Scientist: The target is a DUF6894 domain-containing protein from Phenylobacterium sp.: MSRYYFHVQNGGLLKDEEGTDLEHADAARIEAAKLLGQLVAERPEDIWLGDAFTITVKDDAGLTMFLLDLAVTTSSAAPPCRLTRR

The starting binder is a nanobody, numbered sequentially along its chain: QVQLVESGGGLAQAGGSLRLSCAASGRISRHSIMAWFRQPPGKEREFVAAGTHTERNTYYADSVKGRFTISRDNAKNTVYLQMNSLKPEDTAVYYCAAGLVFDPYDPSDYSYWGQGTQVTVSS

A model of the two together, with the target as the first chain:
């Protein structure tokens, strides 16, 4: 059982000061994937406005375990994006 | 999909107390923030209080610090606002909000909203 911290960046940094107790790093991988899905579902416009989501997962010693990045690539054939922040 | 339902609003005398409740139906992520906002008559919606899942971090508008307390019962999926030392200026529709939020003070960051409950404080 270890405590993992899930920091989110999308233009600014949202620091996870609480952490989540998980049995091992594989559980933290799954939690990071779930968090990314929730961010995209709640804030679908943000990924198109140039602020890619990065989740940095650290343990309680402050060591970075992994990063989960969302990247988007737009074809030159696509019309210009007209989305705005809500 | 998450639905938020406020309760506990009503009429209070100045100096009195009320306790608002917000029950969430559906799953709220442990990474989410739950918050209270209010809209006074004729004014824009303003931040009141917010708290994280474990309540390790809480946030209050300066106008309510020391008088209002946000808390939650995760087993009931419910957030509370204890309002003490009420003033006529606290009269507003109070809204519960929730989401994966970067700025707890910004209403546009919250994805889920209740319908609101009226609080009226008479002098």
């Amino acid at each position: 059982m270890s405590r993992y911290y899930f920091h989110v960046q999308n233009g600014g940094l949202l620091k996870d000061e609480e952490g989540t107790d998980l049995e091992h790093a594989d559980a933290a991988r799954i939690e990071a994937a779930k968090l990314l899905g929730q961010l995209v579902a709640e804030r679908p416009e943000d990924i198109w406005l140039g602020d890619a989501f990065t989740i940095t997962v650290k343990d309680d010693a402050g060591l970075t375990m992994f990063l989960l990045d969302l990247a988007v690539t737009t074809s030159s054939a696509a019309p210009p994006c007209r989305l705005t922040r809500r | 999909q998450v639905q938020l339902v406020e309760s506990g609003g009503g009429l209070a005398q100045a100096g009195g107390s009320l306790r608002l409740s917000c029950a969430a139906s559906g799953r709220i992520s442990r990474h989410s923030i739950m918050a209270w906002f209010r809209q006074p008559p004729g004014k824009e919606r303003e931040f009141v209080a917010a708290g994280t899942h474990t309540e390790r971090n809480t946030y209050y508008a300066d106008s309510v610090k020391g008088r209002f307390t946000i808390s939650r019962d995760n087993a009931k999926n419910t957030v509370y606002l204890q309002m003490n030392s009420l003033k006529p200026e606290d009269t507003a529709v109070y809204y519960c909000a929730a989401g994966l939020v970067f700025d707890p003070y910004d209403p546009s960051d919250y994805s889920y909203w209740g319908q609101g409950t009226q609080v009226t404080v008479s002098s």

Where does it sit?

Colleague: Its CDR1 lies against the target's helical Glu31, Leu35 and Gln38, and CDR2 meets the acidic loop around Glu18. CDR3 reaches target Leu14, Glu42, Arg43 and Arg86. All structures and effects here are computed, and none is confirmed by experiment.

Scientist: Binder Glu55, in CDR2, has no steady contact with the target. Is the E55L variant predicted to strengthen or weaken binding?

Colleague: Predicted to strengthen it, so this becomes the parent sequence. Leu55 only grazes target Glu18, while binder His53 gains a backbone hydrogen bond to that residue. Removing a negative charge beside an acidic loop probably matters more than the leucine's own contact.

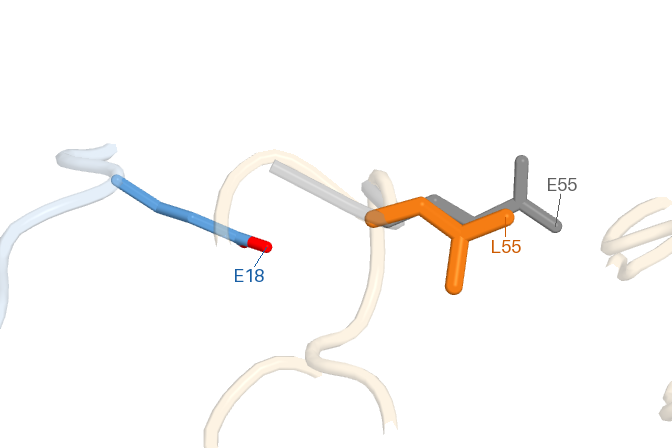
E55L beside target Glu18, with the old side chain gray, the new one orange and the target blue. In every panel, a dashed line is a polar contact in that particular model; some don't hold up in repeat predictions, and the text doesn't count them.

Scientist: Ser108, in CDR3, just brushes target Arg86. Would S108E make the binder hold the target any differently?

Colleague: No, predicted binding is essentially the same, and the parent stays. Glu108 rests against Arg86 but forms no salt bridge, which may be why the opposite charges bring no benefit.

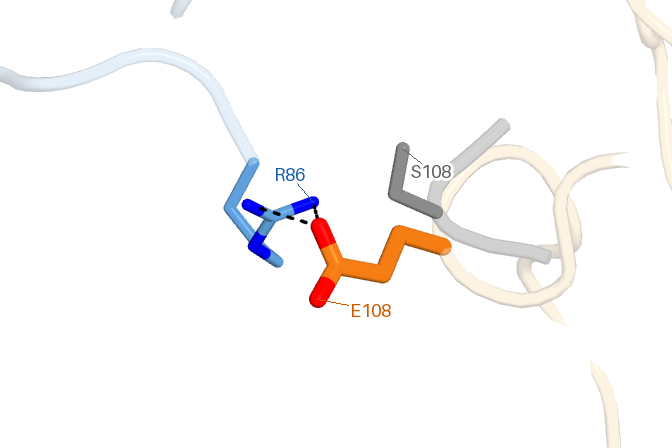
S108E with target Arg86.

Scientist: Leu100, in CDR3, lies against target Leu35, Gln38, Leu39 and Glu42, and its backbone hydrogen-bonds to Glu42 and Arg43. Should L100I be considered a gain-of-binding variant?

Colleague: No, the prediction is neutral, so Leu100 stays. Isoleucine loses Leu35 but keeps the other contacts, backbone bonds included. Either hydrophobic shape seems to serve.

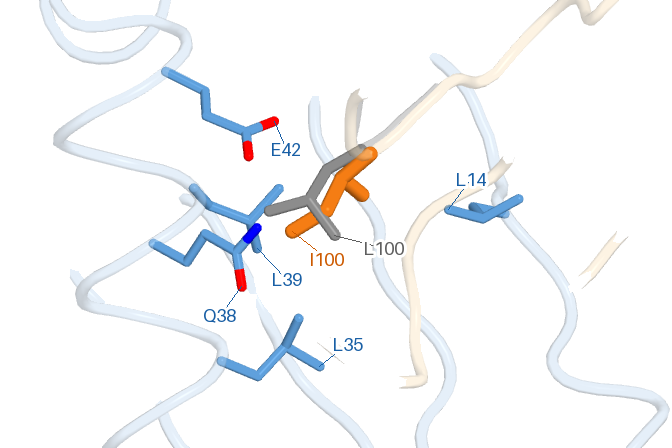
L100I among target Leu35, Gln38, Leu39 and Glu42.

Scientist: Asn57, in CDR2, hydrogen-bonds to target Glu17. With N57A, would you expect a stronger or weaker binder?

Colleague: Stronger, by the prediction, and it joins the parent sequence. Ala57 rests on Glu17 instead. Elsewhere, binder Arg56 loses its bond to the Glu17 backbone, Leu100 leaves target Leu35, and Ser111 shifts its bond from the backbone of target Glu42 to the side chain. These exchanges don't clearly explain the gain.

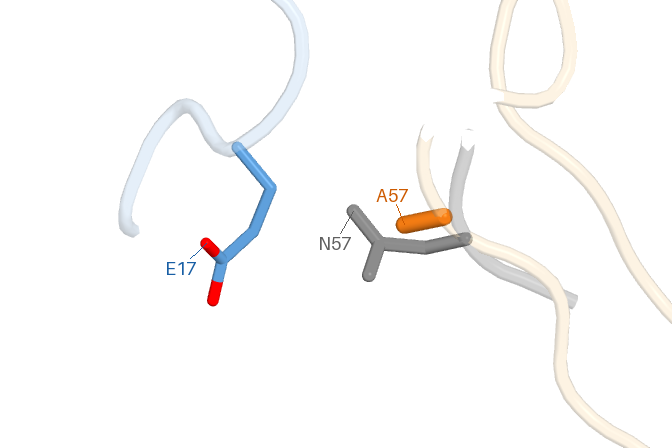
N57A next to target Glu17.

Scientist: Phe102, in CDR3, nestles against target Val8, Leu13, Leu14 and Arg43. Is F102A predicted to strengthen or weaken binding?

Colleague: To weaken it greatly, so the parent stands. Alanine keeps only a faint contact with Leu14, and binder Leu100 loses its backbone bond to Arg43. New CDR1 bonds to target Gln38 don't compensate. A methyl group presumably cannot cover this largely hydrophobic patch.

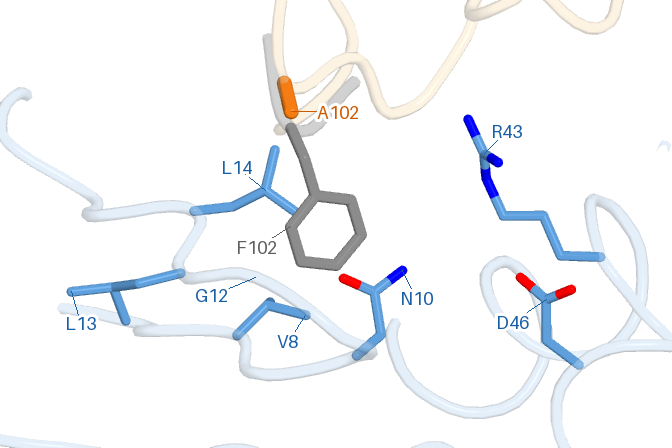
F102A with target Val8, Leu13, Leu14 and Arg43.

Scientist: Ser29, in CDR1, hydrogen-bonds to target Gln38. Would S29D change how the binder holds on?

Colleague: Yes, it is predicted to bind more weakly and is dropped. Aspartate touches Gln38 without the hydrogen bond and brings a negative charge close to target Glu31. Both the lost bond and the repulsion could contribute.

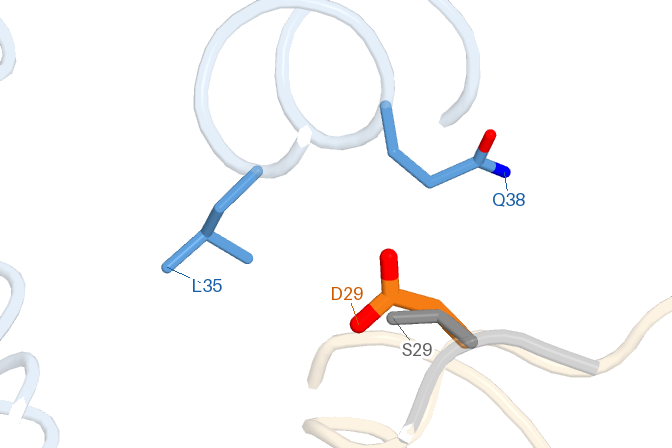
S29D near target Leu35 and Gln38.

Scientist: His31, also in CDR1, sits against target Phe6 and Leu35 and hydrogen-bonds to Glu31. Does H31Q count as a gain of binding?

Colleague: No, it loses predicted binding, and histidine stays. Of those partners, glutamine keeps only Leu35, and some CDR2 contacts also slip. The histidine ring seems to combine packing and hydrogen bonding in a way the flexible amide does not.

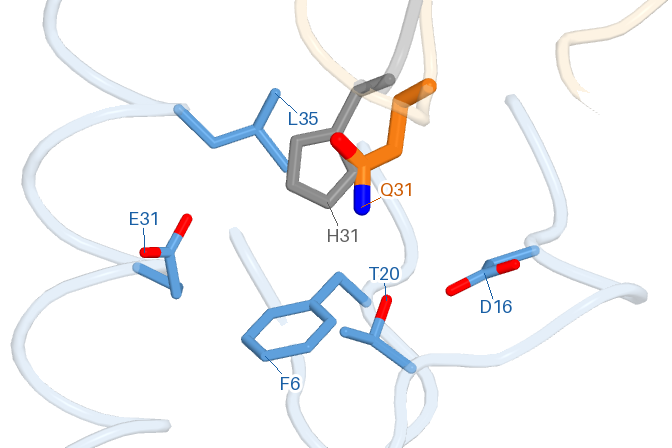
H31Q with target Phe6, Glu31 and Leu35.

Scientist: Arg56, in CDR2, touches target Glu18 and the like-charged Arg3. Asp109, in CDR3, has a salt bridge to target Arg43 and backbone bonds to Arg43 and Arg86. Would R56Q with D109G give a stronger or weaker binder?

Colleague: Much weaker in the prediction, so neither is kept. Gln56 leaves Arg3, still touches Glu18 and bonds to it through the backbone, while Gly109 has no lasting contact. The lost salt bridge is a plausible cause, but the two replacements can't be judged separately.

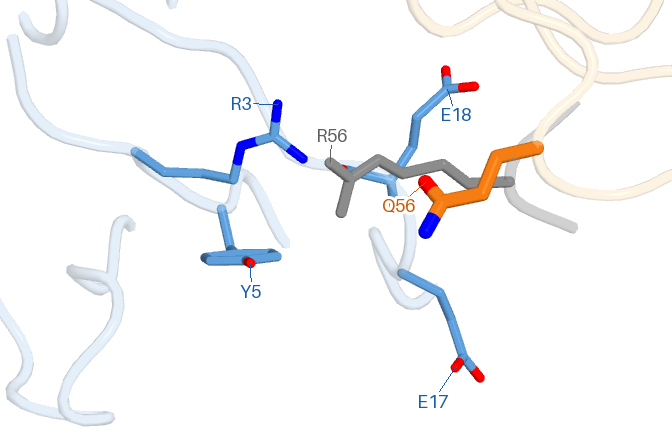
R56Q with target Arg3, Tyr5, Glu17 and Glu18.

Scientist: Thr52, in CDR2, lies against target Glu18 and hydrogen-bonds to it. Is T52D predicted to strengthen or weaken binding?

Colleague: To weaken it sharply, and the parent is unchanged. Aspartate hardly reaches Glu18, and binder Ala57 comes off target Glu17. It gives up threonine's contacts with nothing in their place, and its charge probably suits this acidic loop poorly.

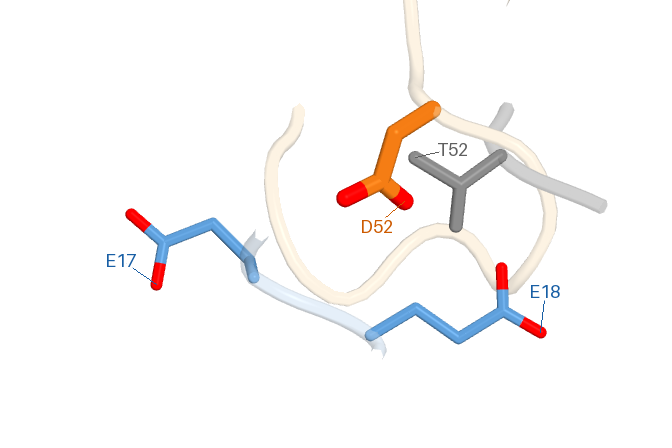
T52D beside target Glu17 and Glu18.

Scientist: Back to His31, with its contacts to target Phe6, Glu31 and Leu35. Would H31W bind any differently?

Colleague: Yes, more weakly, the prediction says, so it is set aside. Tryptophan leans on Glu31 and Leu35 but lacks the hydrogen bond and the Phe6 contact. Glutamine loses those same two, which suggests that histidine's particular fit matters more than simply having a ring.

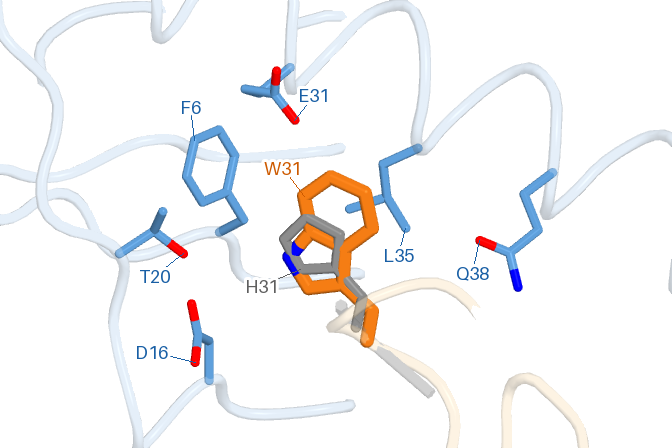
H31W with target Phe6, Glu31, Leu35 and Gln38.

Scientist: And Ser29, the hydrogen-bond partner of target Gln38: is S29A a gain-of-binding variant?

Colleague: No, it shows a large predicted loss, and serine remains. No reliable bound arrangement emerges, so there are no new contacts to describe. Since both alanine and aspartate fare worse, the serine hydroxyl is probably what counts.

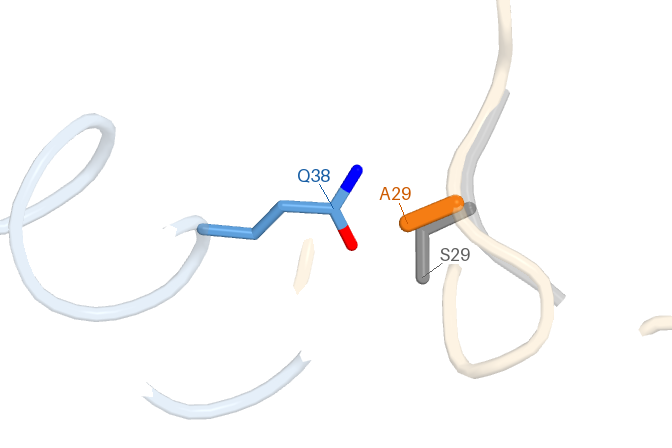
S29A next to target Gln38.

Scientist: Suppose T52I replaces the threonine that touches and bonds to target Glu18. Stronger or weaker?

Colleague: Far weaker, as modelled, so the parent holds. Isoleucine only skims Glu18, and binder Ala57 again loses target Glu17. It is branched like threonine but has no hydroxyl, and apparently finds no new surface to make up for the missing bond.

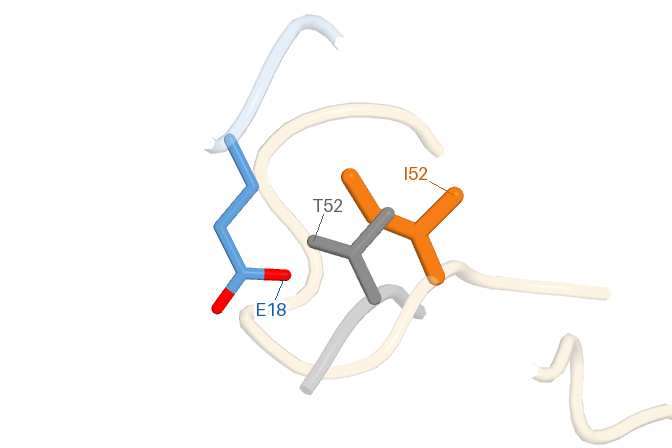
T52I beside target Glu18.

Scientist: T52R puts a long, positive side chain in place of that same Glu18 partner. Is it predicted to strengthen or weaken binding?

Colleague: To weaken it, though less than aspartate or isoleucine, and it isn't kept. Arginine lies along target Glu18 and hydrogen-bonds to the backbone of Lys15, while binder Leu55 gains a backbone bond to Glu18. No salt bridge forms, so an opposite charge alone seems insufficient.

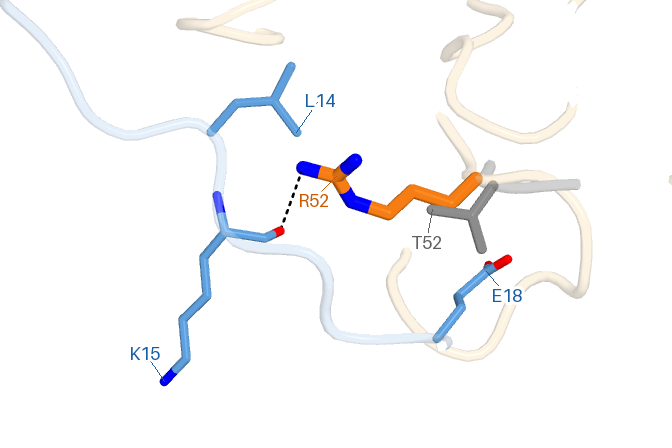
T52R with target Leu14, Lys15 and Glu18.

Scientist: Phe102 covers target Val8, Leu13, Leu14 and Arg43. Would F102V make any difference?

Colleague: Yes, predicted binding is far weaker, so phenylalanine stays. The model cannot place this variant on the target with confidence. Taken with alanine, that suggests a small hydrophobic group is not enough and the patch needs the ring's breadth.

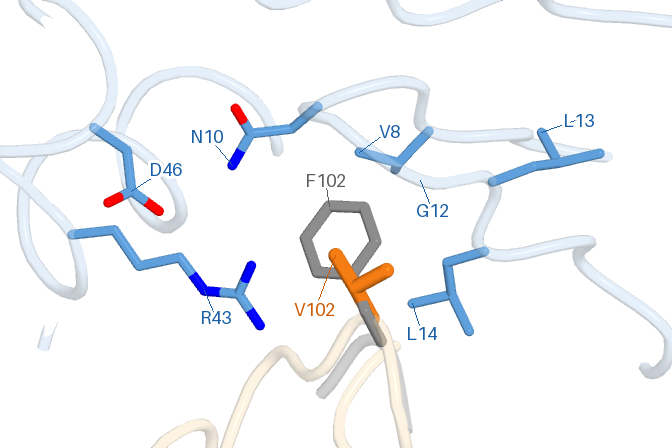
F102V with target Val8, Leu13, Leu14 and Arg43.

Scientist: The parent still has Thr52 bonded to and resting on target Glu18. Should T52W be considered a gain-of-binding variant?

Colleague: Yes, it gains predicted binding and becomes the parent sequence. Tryptophan gives up the hydrogen bond but spreads over target Leu14, Asp16 and Glu18. Binder Arg56 gains a bond to the Glu18 backbone and Tyr59 one to target Glu17, although Thr54 no longer packs against Glu18. The broad ring probably covers enough of the loop to outweigh the lost bond, which aspartate, isoleucine and arginine do not.

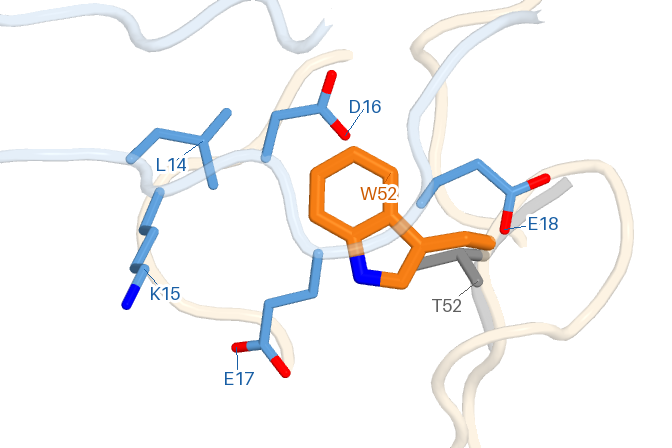
T52W with the target loop from Leu14 to Glu18.

Scientist: Thr54, in CDR2, hydrogen-bonds to target Glu18 through both backbone and side chain, and Ser108 lightly touches target Arg86. With T54A and S108H together, is the binder stronger or weaker?

Colleague: Stronger, the prediction says, and both are carried forward. Ala54 keeps the backbone bond and sits against Glu18, while His108 still only brushes Arg86. Binder Trp52 adds target Lys15, Leu55 gains a backbone bond to Glu18, and Arg56 bonds to the backbone of target Gly19. That hints at a closer CDR2 fit, but neither replacement can be credited alone.

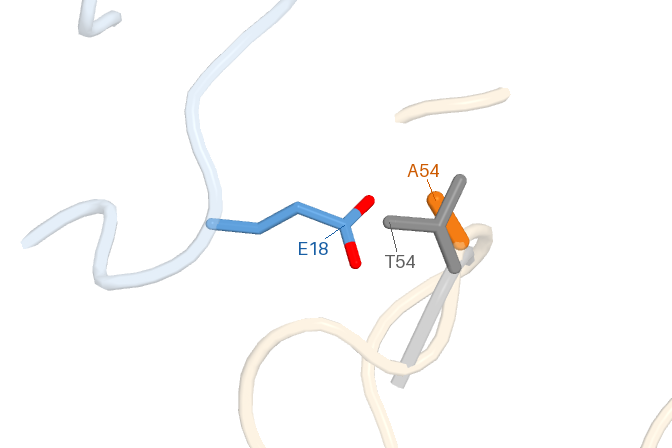
T54A beside target Glu18.

Scientist: Val101, in CDR3, makes only slight contact with target Leu14 and Arg43. Is V101L predicted to strengthen or weaken binding?

Colleague: To weaken it greatly, so valine stays. No trustworthy complex is predicted, and valine's sparse contacts don't explain so large a loss. Perhaps it shapes the loop that presents binder Leu100 and Phe102.

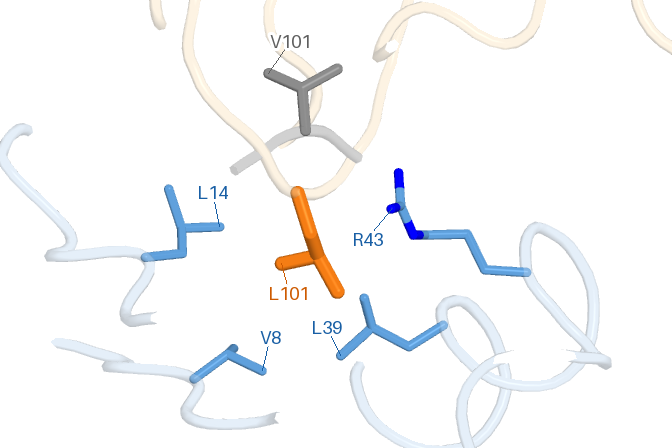
V101L laid onto the earlier design's pose, with target Val8, Leu14, Leu39 and Arg43.

Scientist: Leu55 has a backbone bond to target Glu18, and Tyr110, in CDR3, grazes target Arg86. Would L55R with Y110V bind any differently?

Colleague: Yes, far more weakly in the prediction, and neither is kept. Again the binder's position on the target is uncertain. Either replacement might disturb its loop, and their effects can't be separated.

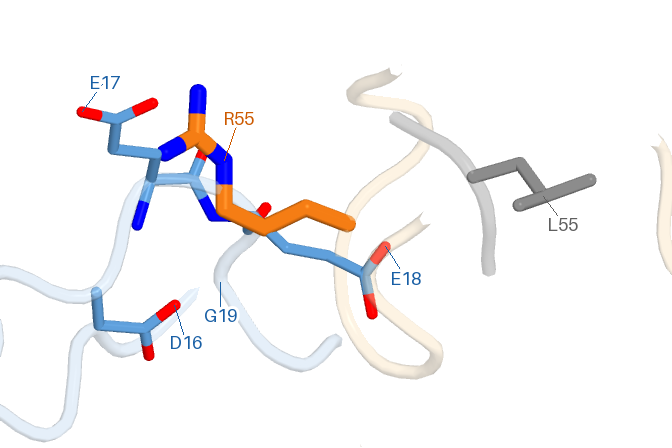
L55R laid onto the earlier design's pose, with target Asp16, Glu17, Glu18 and Gly19.

Scientist: Which design is best overall?

Colleague: The one carrying T52W, T54A, E55L, N57A and S108H. Its interface is modelled with confidence, and its predicted binding is far better than the starting design's.

Its sequence is: QVQLVESGGGLAQAGGSLRLSCAASGRISRHSIMAWFRQPPGKEREFVAAGWHALRATYYADSVKGRFTISRDNAKNTVYLQMNSLKPEDTAVYYCAAGLVFDPYDPHDYSYWGQGTQVTVSS

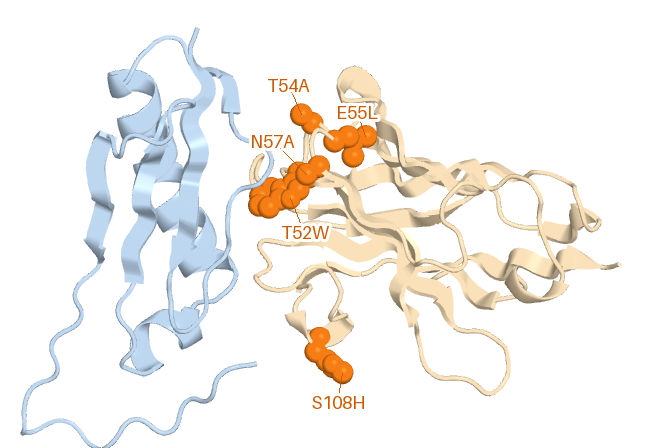
The final complex, with the target pale blue, the binder pale orange and the side chains that differ from the start as orange spheres.

Scientist: So what does this target want from a binder?

Colleague: In CDR1, the predictions favor Ser29 bonding to target Gln38, and His31 fitting against target Phe6, Glu31 and Leu35. In CDR3 they favor the large ring of Phe102 over target Val8, Leu13 and Leu14, with valine at 101 and leucine or isoleucine at 100. Asp109 pairs with target Arg43 and looks worth keeping, though it is never replaced alone.

Against the target's acidic loop, they favor tryptophan at binder position 52, leucine at 55 and alanine at 57, with the backbone of residues 53 to 56 bonding to target Glu18. Ala54 and His108 are supported only as a pair.

They argue against acidic side chains at binder positions 29, 52 and 55, shrinking Phe102, and replacing Ser29 or His31 with residues that lose their hydrogen bonds. Nor do they reward opposite charge for its own sake: neither Arg52 nor Glu108 forms a salt bridge or improves predicted binding.